Engineer: What is the target?

Analyst: A Flavobacterium protein containing a TonB C-terminal domain. The sequence may be just one domain of it.

Engineer: Here is the target sequence: MKRVLMLLMLVTYPAISQTMAQTDLSITKPDDERLYHTPEVDVKPELKNGMYTLSMFISKNFKMPDVQNKKVKLFVGFVVEPSGSITDIKFIYMTAKTIDESKPALSEEQKQYETDQLDTMKAESVRVLSQFTEVWKPAMKDGKAVRCQYNYPINFTLE

And the starting design, an 84-residue minibinder: GVSLEVTVELDLSGNNFPAALAKIEREIPKAIRTIRRMLRESSDPEERAQILQIEKQVIDPFFQLYIKVKIMAQRAAREAAANQ

Folding the sequences together gives this model.
């Protein structure tokens, strides 16, 4: 029998803070052009139907690379506009860590194949996000909807 | 403390991957509805913060399970094609 039983328990979760190194020249742009980051806003952007809908869409539509024995963390960024649409979808960075180090080393040919396969995830993250059409509640600052950068982490366990 | 336990049984016999994927897809919104009900019933700010953390910790494993089954299906299809 090939049944999987999964049990989930509450674990205390430390707050995640997105910190970006930036040179702050303090040049104020017009409010409709200024780009905010999540620590700067009073209300963070969120999906009207819940953030899980984005995770579900990605899980369903993301074309998986032909790679084994890697845990991948990928960040894709986009701007949530005051209208609730997203713009400026871009790949930010990706890391890949070997899950089981005891497995035999791959041939150079297989390493190159897997590197090429991992590289497909960059464009794929942008493609999948560009097809996501659910509307966001925009970020709010001082009672006004503002443009806000959203960096979304995607974790893939490629066994 | 606040806790939520979710169990999903999958039947992967006969490479029945579409049914398993559909089952995981049905379970995710159920878990979310339970979490949202817990939030509606809570007025304590610390308890509400704990409930919001449960959402991340319950939902992420469901998506990882979905991805795992999807990879299994993809690999099975490649093996079938290679044997032809």
């Amino acid at each position: 029998m090939k049944r999987v039983l999964m049990l989930l328990m509450l674990v205390t979760y430390p707050a995640i803070s997105q910190t970006m190194a930036q040179t702050d020249l303090s040049i104020t742009k017009p409010d409709d052009e200024r780009l905010y980051h999540t620590p700067e806003v009073d209300v963070k952007p969120e999906l009207k139907n819940g953030m899980y809908t984005l995770s579900m869409f990605i899980s369903k539509n993301f074309k998986m690379p032909d790679v084994q024995n890697k845990k991948v963390k990928l960040f894709v960024g986009f701007v949530v506009e005051p209208s609730g649409s997203i713009t400026d979808i871009k790949f930010i960075y990706m890391t890949a860590k070997t899950i089981d180090e005891s497995k035999p080393a791959l041939s150079e040919e297989q390493k190159q194949y897997e590197t090429d396969q991992l590289d497909t995830m960059k464009a794929e993250s942008v493609r999948v996000l560009s097809q996501f059409t659910e509307v966001w509640k925009p970020a709010m600052k001082d009672g006004k909807a503002v443009r806000c950068q959203y960096n979304y982490p995607i974790n893939f366990t490629l066994e | 403390g606040v806790s939520l336990e979710v169990t999903v049984e999958l039947d992967l016999s006969g490479n029945n991957f579409p049914a398993a994927l559909a089952k995981i897809e049905r379970e995710i919104p159920k878990a979310i509805r339970t979490i949202r009900r817990m939030l509606r019933e809570s007025s304590d700010p610390e308890e509400r913060a704990q409930i919001l953390q449960i959402e991340k910790q319950v939902i992420d494993p469901f998506f990882q399970l979905y991805i795992k089954v999807k990879i299994m299906a993809q690999r099975a299809a490649r093996e079938a094609a290679a044997n032809q």

Where does it sit?

Analyst: Its two helices lie against a target helix running from Met51 to Asn61, the neighbouring loops, and a strand from Ile154 to Leu158. All structures and binding changes here come from computed predictions, not measurements.

Engineer: Each trial makes substitutions in the current lead, initially the starting design. Are lysine in place of Glu5 and alanine in place of Glu25 tolerated without loss of affinity?

Analyst: Yes, predicted affinity is about unchanged, so the current lead stays. Position 5 makes no steady contact either way. Glu25, on the first helix, forms a salt bridge with the target's Lys60, whereas alanine only grazes Met56 and Lys60, and the pose shifts. That bridge seems dispensable.

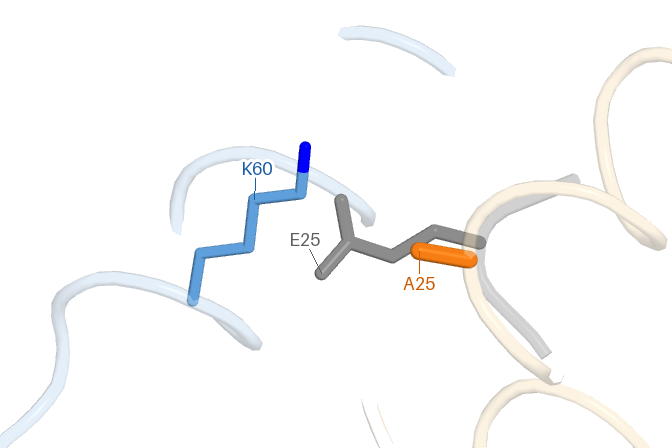
Alanine in place of Glu25 beside the target's Lys60, with the old side chain gray, the new one orange and target residues blue. Each close-up shows one of several predicted models, with close polar atoms joined by dashes; the text goes by what most predictions agree on, which may be fewer bonds.

Engineer: Would you keep or drop tyrosine in place of Leu4 with phenylalanine in place of Ile67?

Analyst: Drop them; predicted binding suffers. Loop position 4 has no lasting contact. At 67, on the second helix, both side chains rest against the target's Ser59, Met64 and Phe156. The ring may fit less comfortably, but the contacts don't explain the loss, and neither substitution is isolated.

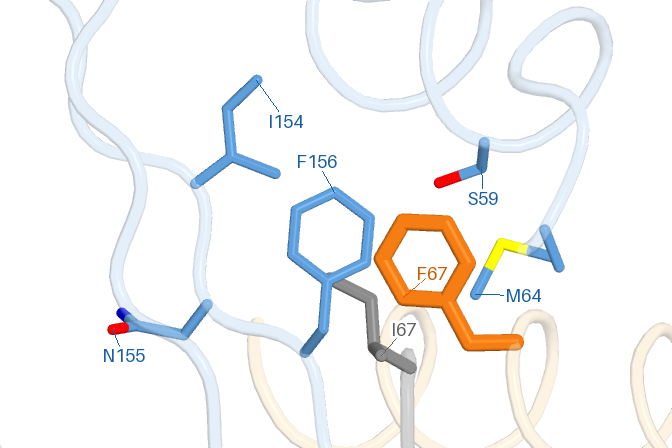
Phenylalanine in place of Ile67, with the target's Ser59, Met64 and Phe156.

Engineer: How do aspartate in place of Glu9 and leucine in place of Ile59 affect recognition of the target?

Analyst: Modelled recognition looks essentially the same, so neither carries forward. Both are conservative: loop position 9 stays acidic without engaging the target, and 59, on the second helix, stays hydrophobic and only brushes the target's Tyr52.

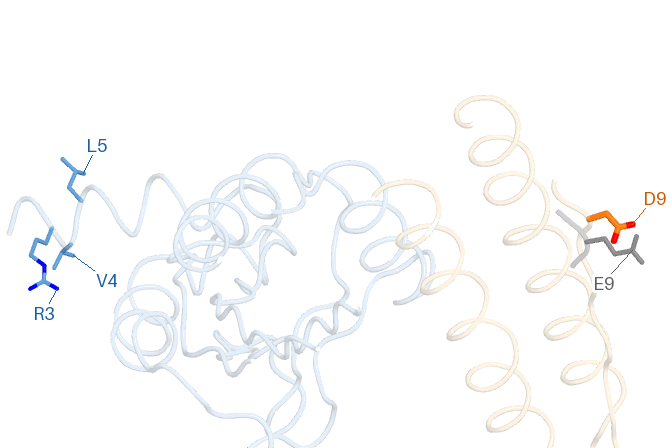
Aspartate in place of Glu9, with the target's Arg3, Val4 and Leu5.

Engineer: Are glycine in place of Arg36 and leucine in place of Lys68 tolerated?

Analyst: No, predicted affinity falls, and the pair is dropped. Glycine loses Arg36's hydrogen bond to the backbone of the target's Asn49, and tends to loosen helices. Leucine cannot reproduce Lys68's salt bridge with the target's Glu159. Either loss could be responsible.

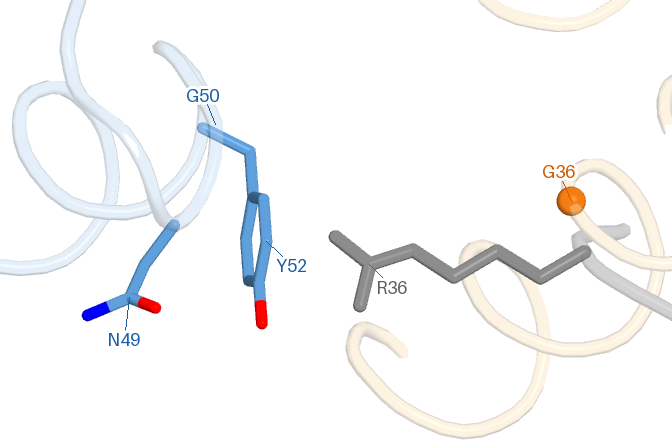
Glycine in place of Arg36, with the target's Asn49, Gly50 and Tyr52.

Engineer: Would you keep aspartate in place of Gln57?

Analyst: Either way; computed binding doesn't shift, and the current lead stands. This second-helix position has no steady target contact with either residue, so the added charge has no obvious partner.

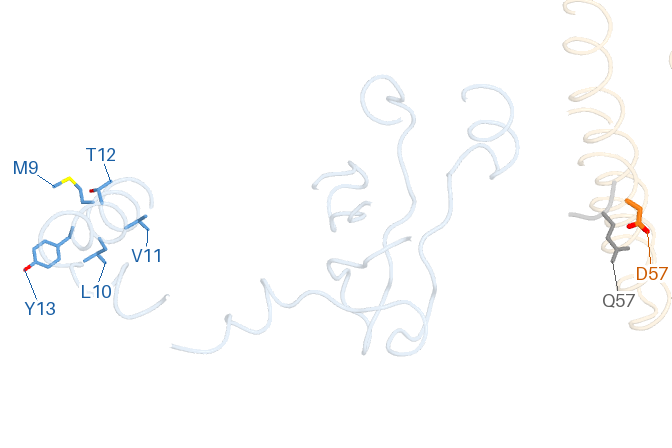
Aspartate in place of Gln57, with the target's Met9 to Tyr13.

Engineer: What do tryptophan in place of Gln50 and threonine in place of Gln64 do to recognition?

Analyst: It is predicted to stay much the same, so both are set aside. The pose shifts, but position 50 finds no stable partner even with a large ring. Gln64 only skims the target's Asn155 and Thr157, so threonine apparently gives up little by losing touch.

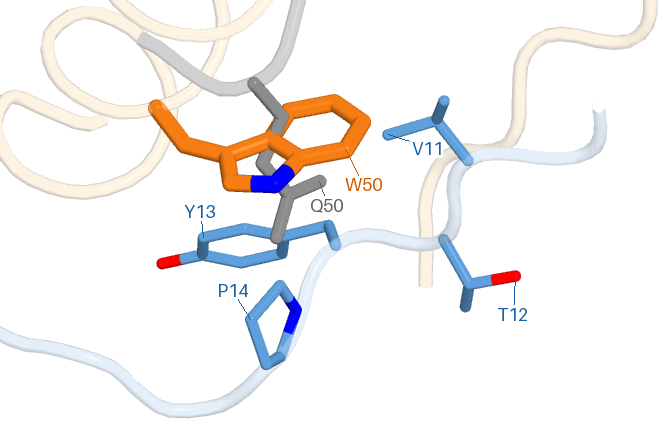
Tryptophan in place of Gln50, with the target's Val11 to Pro14.

Engineer: Does affinity survive aspartate in place of Glu5 with tyrosine in place of Gln74?

Analyst: No, it drops in the prediction, so neither is kept. Position 5 still engages nothing. Gln74 lies against the target's Met64 and hydrogen-bonds to its backbone; tyrosine does neither, and the pose moves. Losing that slim, polar side chain is the likelier cause.

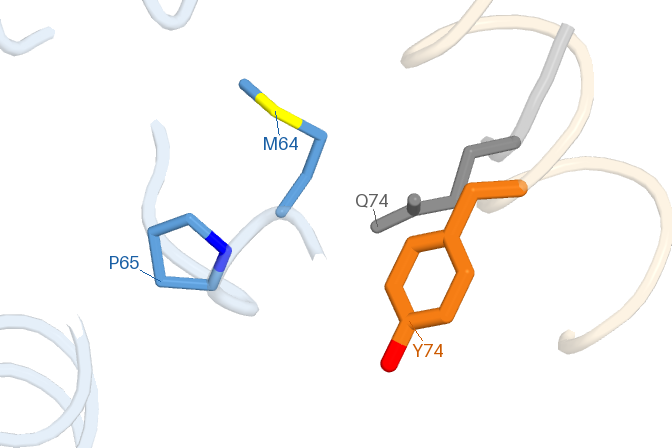
Tyrosine in place of Gln74, with the target's Met64 and Pro65.

Engineer: Keep or drop alanine in place of Phe63 with lysine in place of Gln64?

Analyst: Either way; predicted binding holds about level, and the current lead remains. Phe63 covers the target's Tyr52, Ser55 and Met56, while alanine hardly reaches that helix. Lysine makes no steady contact, and the binder's Arg36 loses its hydrogen bond. The binder's Ile59 now settles against Tyr52, which may compensate.

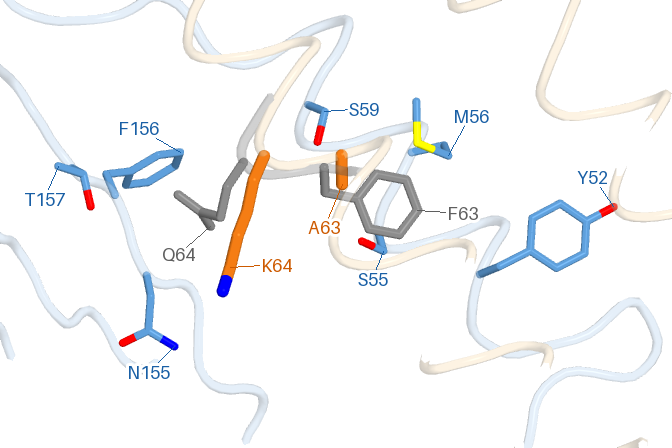
Alanine in place of Phe63 and lysine in place of Gln64, with the target's Tyr52, Ser55, Met56, Ser59 and Asn155 to Thr157.

Engineer: How does proline in place of Lys68 affect recognition?

Analyst: Predicted recognition suffers badly, so it is rejected. Lys68 pairs with the target's Glu159, but the proline variant cannot be placed reliably at all. Proline lacks both the charge and a backbone amide hydrogen, so it probably disrupts the helix carrying most of the interface.

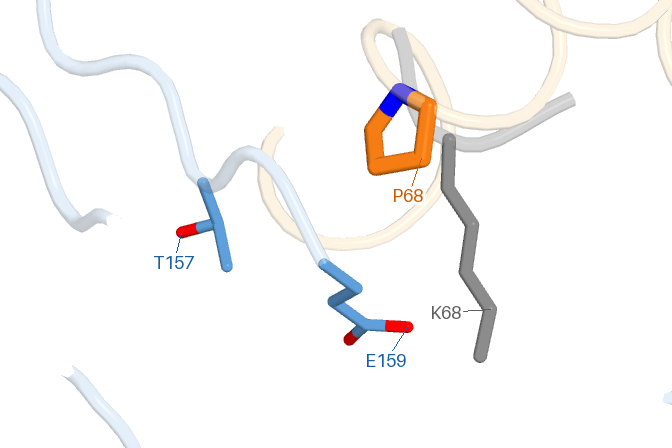
Proline in place of Lys68, laid onto the earlier design's pose, with the target's Thr157 and Glu159.

Engineer: Are alanine in place of Val2 and leucine in place of Glu25 tolerated?

Analyst: Yes, with expected affinity about unchanged, leaving the current lead in place. Ala2, in a loop, merely grazes the target's Leu10. Leu25 trades the salt bridge for nonpolar contact with the target's Met56 and Lys60, again suggesting that charge is optional here.

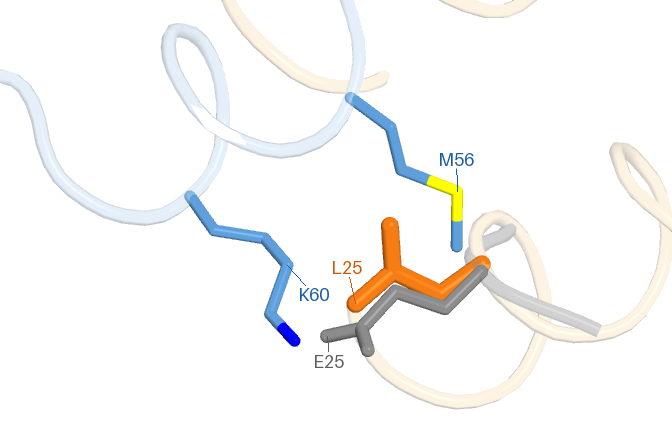
Leucine in place of Glu25, with the target's Met56 and Lys60.

Engineer: Would you keep glutamate in place of Asp60 with glutamine in place of Tyr66?

Analyst: Keep them; predicted binding improves, and this becomes the current lead. The longer Glu60 just reaches the target's Asn155. Gln66 retains tyrosine's contact with the target's Ser59 and Lys60, adding hydrogen bonds to Ser59 and the Lys60 backbone.

The pose shifts too. The binder's Phe63 leaves Tyr52 for the target's Ile58 and Ser59, the binder's Ile59 meets Tyr52, and Arg36 loses its hydrogen bond. The new seating may matter, but neither substitution can take sole credit.

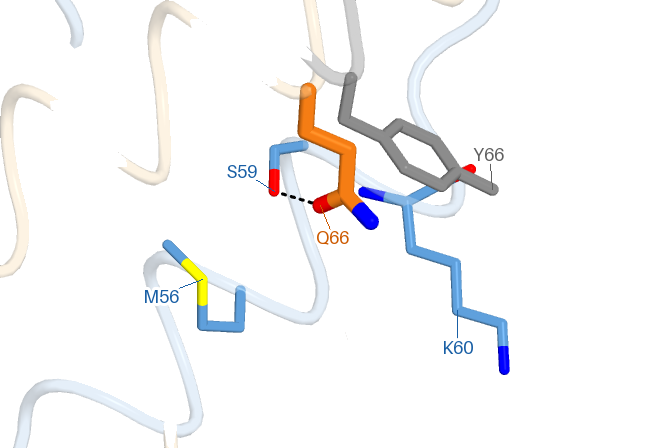
Glutamine in place of Tyr66, with the target's Met56, Ser59 and Lys60.

Engineer: What does threonine in place of Gln64, alone this time, do to recognition?

Analyst: Modelled recognition suffers severely, so glutamine stays. In the current lead, Gln64 hydrogen-bonds to the target's Thr157 and to the backbone of Asn155 and Thr157. The shorter threonine loses all of this, the pose shifts, and the binder's Phe63 leaves Ile58, Ser59 and Ile154. Replacing Gln64 was probably harmless earlier because it wasn't yet gripping the strand.

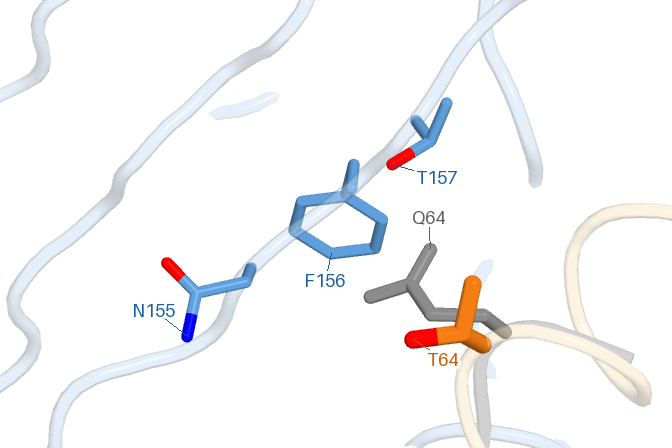
Threonine in place of Gln64, with the target's Asn155, Phe156 and Thr157.

Engineer: Are tryptophan in place of Ile28 and aspartate in place of Gln57 tolerated?

Analyst: Yes, and predicted affinity even improves, so both enter the current lead. Trp28, on the first helix, offers a broader surface to the same target residues, Tyr52 and Met56. The binder's Glu55 and Ile59 also gain contact with those residues, though Glu25 loses its salt bridge. Asp57 still lacks a partner and was neutral alone earlier, so tryptophan is the likelier contributor.

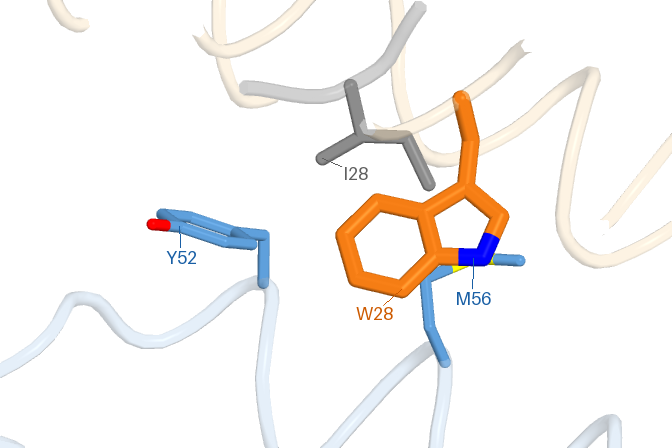
Tryptophan in place of Ile28, with the target's Tyr52 and Met56.

Engineer: Keep or drop tyrosine in place of Gln66, restoring the original residue?

Analyst: Keep it; computed binding improves, giving a new current lead. Tyrosine gives up glutamine's hydrogen bonds but still lies against the target's Ser59 and Lys60. The binder's Glu25 regains its salt bridge and Trp28 reaches Ser55, while Glu55, Ile59 and Phe62 lose some contact with the target helix. The ring may seat this version better, and the earlier gain may have owed more to Glu60 than to glutamine.

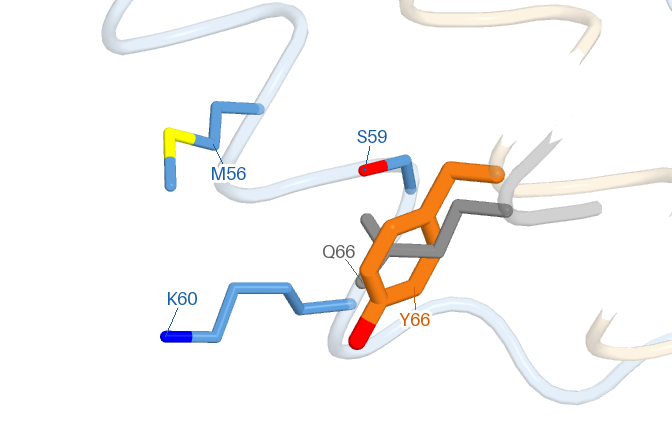
Tyrosine in place of Gln66, with the target's Met56, Ser59 and Lys60.

Engineer: How is recognition affected by tyrosine in place of Glu25 and histidine in place of Trp28?

Analyst: It looks essentially the same in the prediction, so the current lead is retained. Tyr25 contacts the target's Met56 and Lys60 without a salt bridge, and His28 keeps Tyr52 and Met56 but not Ser55. The binder's Pro29 gains Tyr52, while Ile67 loses Phe156 and Lys68 its salt bridge. This patch seems to accept different ring combinations.

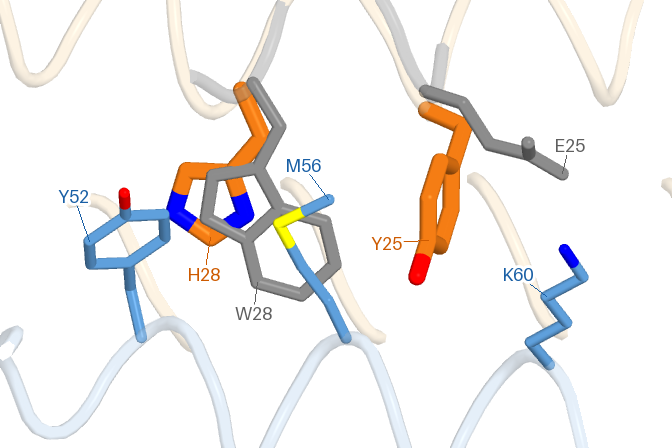
Tyrosine in place of Glu25 and histidine in place of Trp28, with the old binder laid onto the new pose beside the target's Tyr52, Met56 and Lys60.

Engineer: Are leucine in place of Lys70 and tyrosine in place of Ile71 tolerated?

Analyst: No, predicted affinity declines, and both are dropped. Lys70 hydrogen-bonds to the backbone of the target's Ser59, Lys60 and Phe62, near the helix end where carbonyls welcome a positive donor. Leucine cannot do that. Tyr71 keeps the target's Leu158 and reaches Glu159 and the Val67 backbone, but both positions lose Met64. The binder's Gln64 also releases Thr157. New hydrogen bonds from the binder's Glu60 and Arg75 apparently don't compensate.

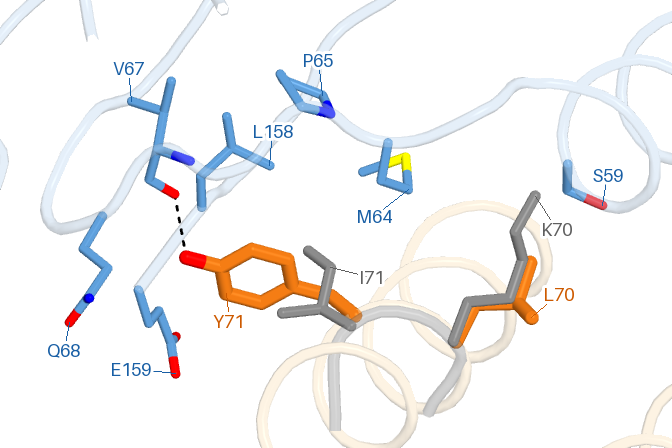
Leucine in place of Lys70 and tyrosine in place of Ile71, with the target's Ser59, Met64, Val67, Leu158 and Glu159.

Engineer: Would you keep leucine in place of Phe63?

Analyst: Drop it; predicted binding suffers heavily. Phe63 spans the target's helix and strand, touching Ser55, Ile58, Ser59, Ile154 and Phe156. Leucine keeps only Ser55, the pose shifts, and the binder's Glu25, Trp28 and Pro29 lose contacts. Alanine was tolerated alongside Lys64 in the starting design, so the ring's importance seems to depend on this later seating.

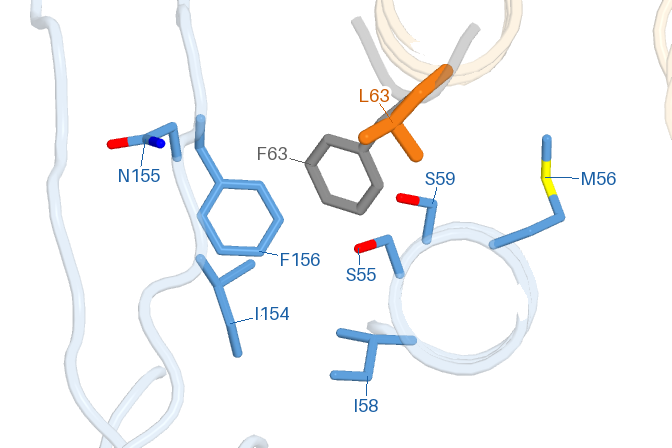
Leucine in place of Phe63, with the target's Ser55, Ile58, Ser59, Ile154 and Phe156.

Engineer: Which design is best overall?

Analyst: The one carrying Trp28, Asp57 and Glu60, with Tyr66 restored. It is predicted to bind far better than the start, with a confidently modelled interface: GVSLEVTVELDLSGNNFPAALAKIEREWPKAIRTIRRMLRESSDPEERAQILQIEKDVIEPFFQLYIKVKIMAQRAAREAAANQ

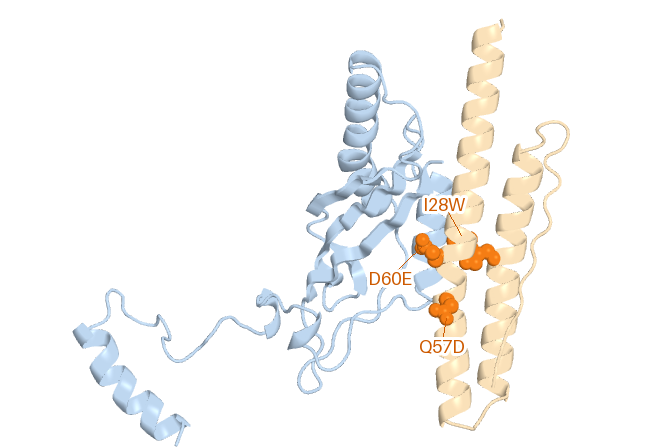
The final complex, target pale blue and binder pale orange, with side chains that differ from the start as orange spheres.

Engineer: What does this target want from a binder?

Analyst: The predictions favor a nonpolar centre with well-placed polar side chains around it. On the binder, that means phenylalanine at 63 between the target's helix and strand, isoleucines at 67 and 71 against the target's Met64, tyrosine at 66, and a ring such as tryptophan at 28 over Tyr52 and Met56.

They also favor binder residues that reach the target's backbone: Gln64 at the strand, Lys70 at the helix end and Gln74 at the following loop. Arg36, Lys68 and Glu60 are worth retaining, though their individual contributions are uncertain, while position 25 is permissive.

Avoid proline within the second helix and smaller side chains at 63 or 64 once they engage the strand, and be wary of aromatics at 67, 71 and 74. A substitution tolerated in one pose may be costly in another.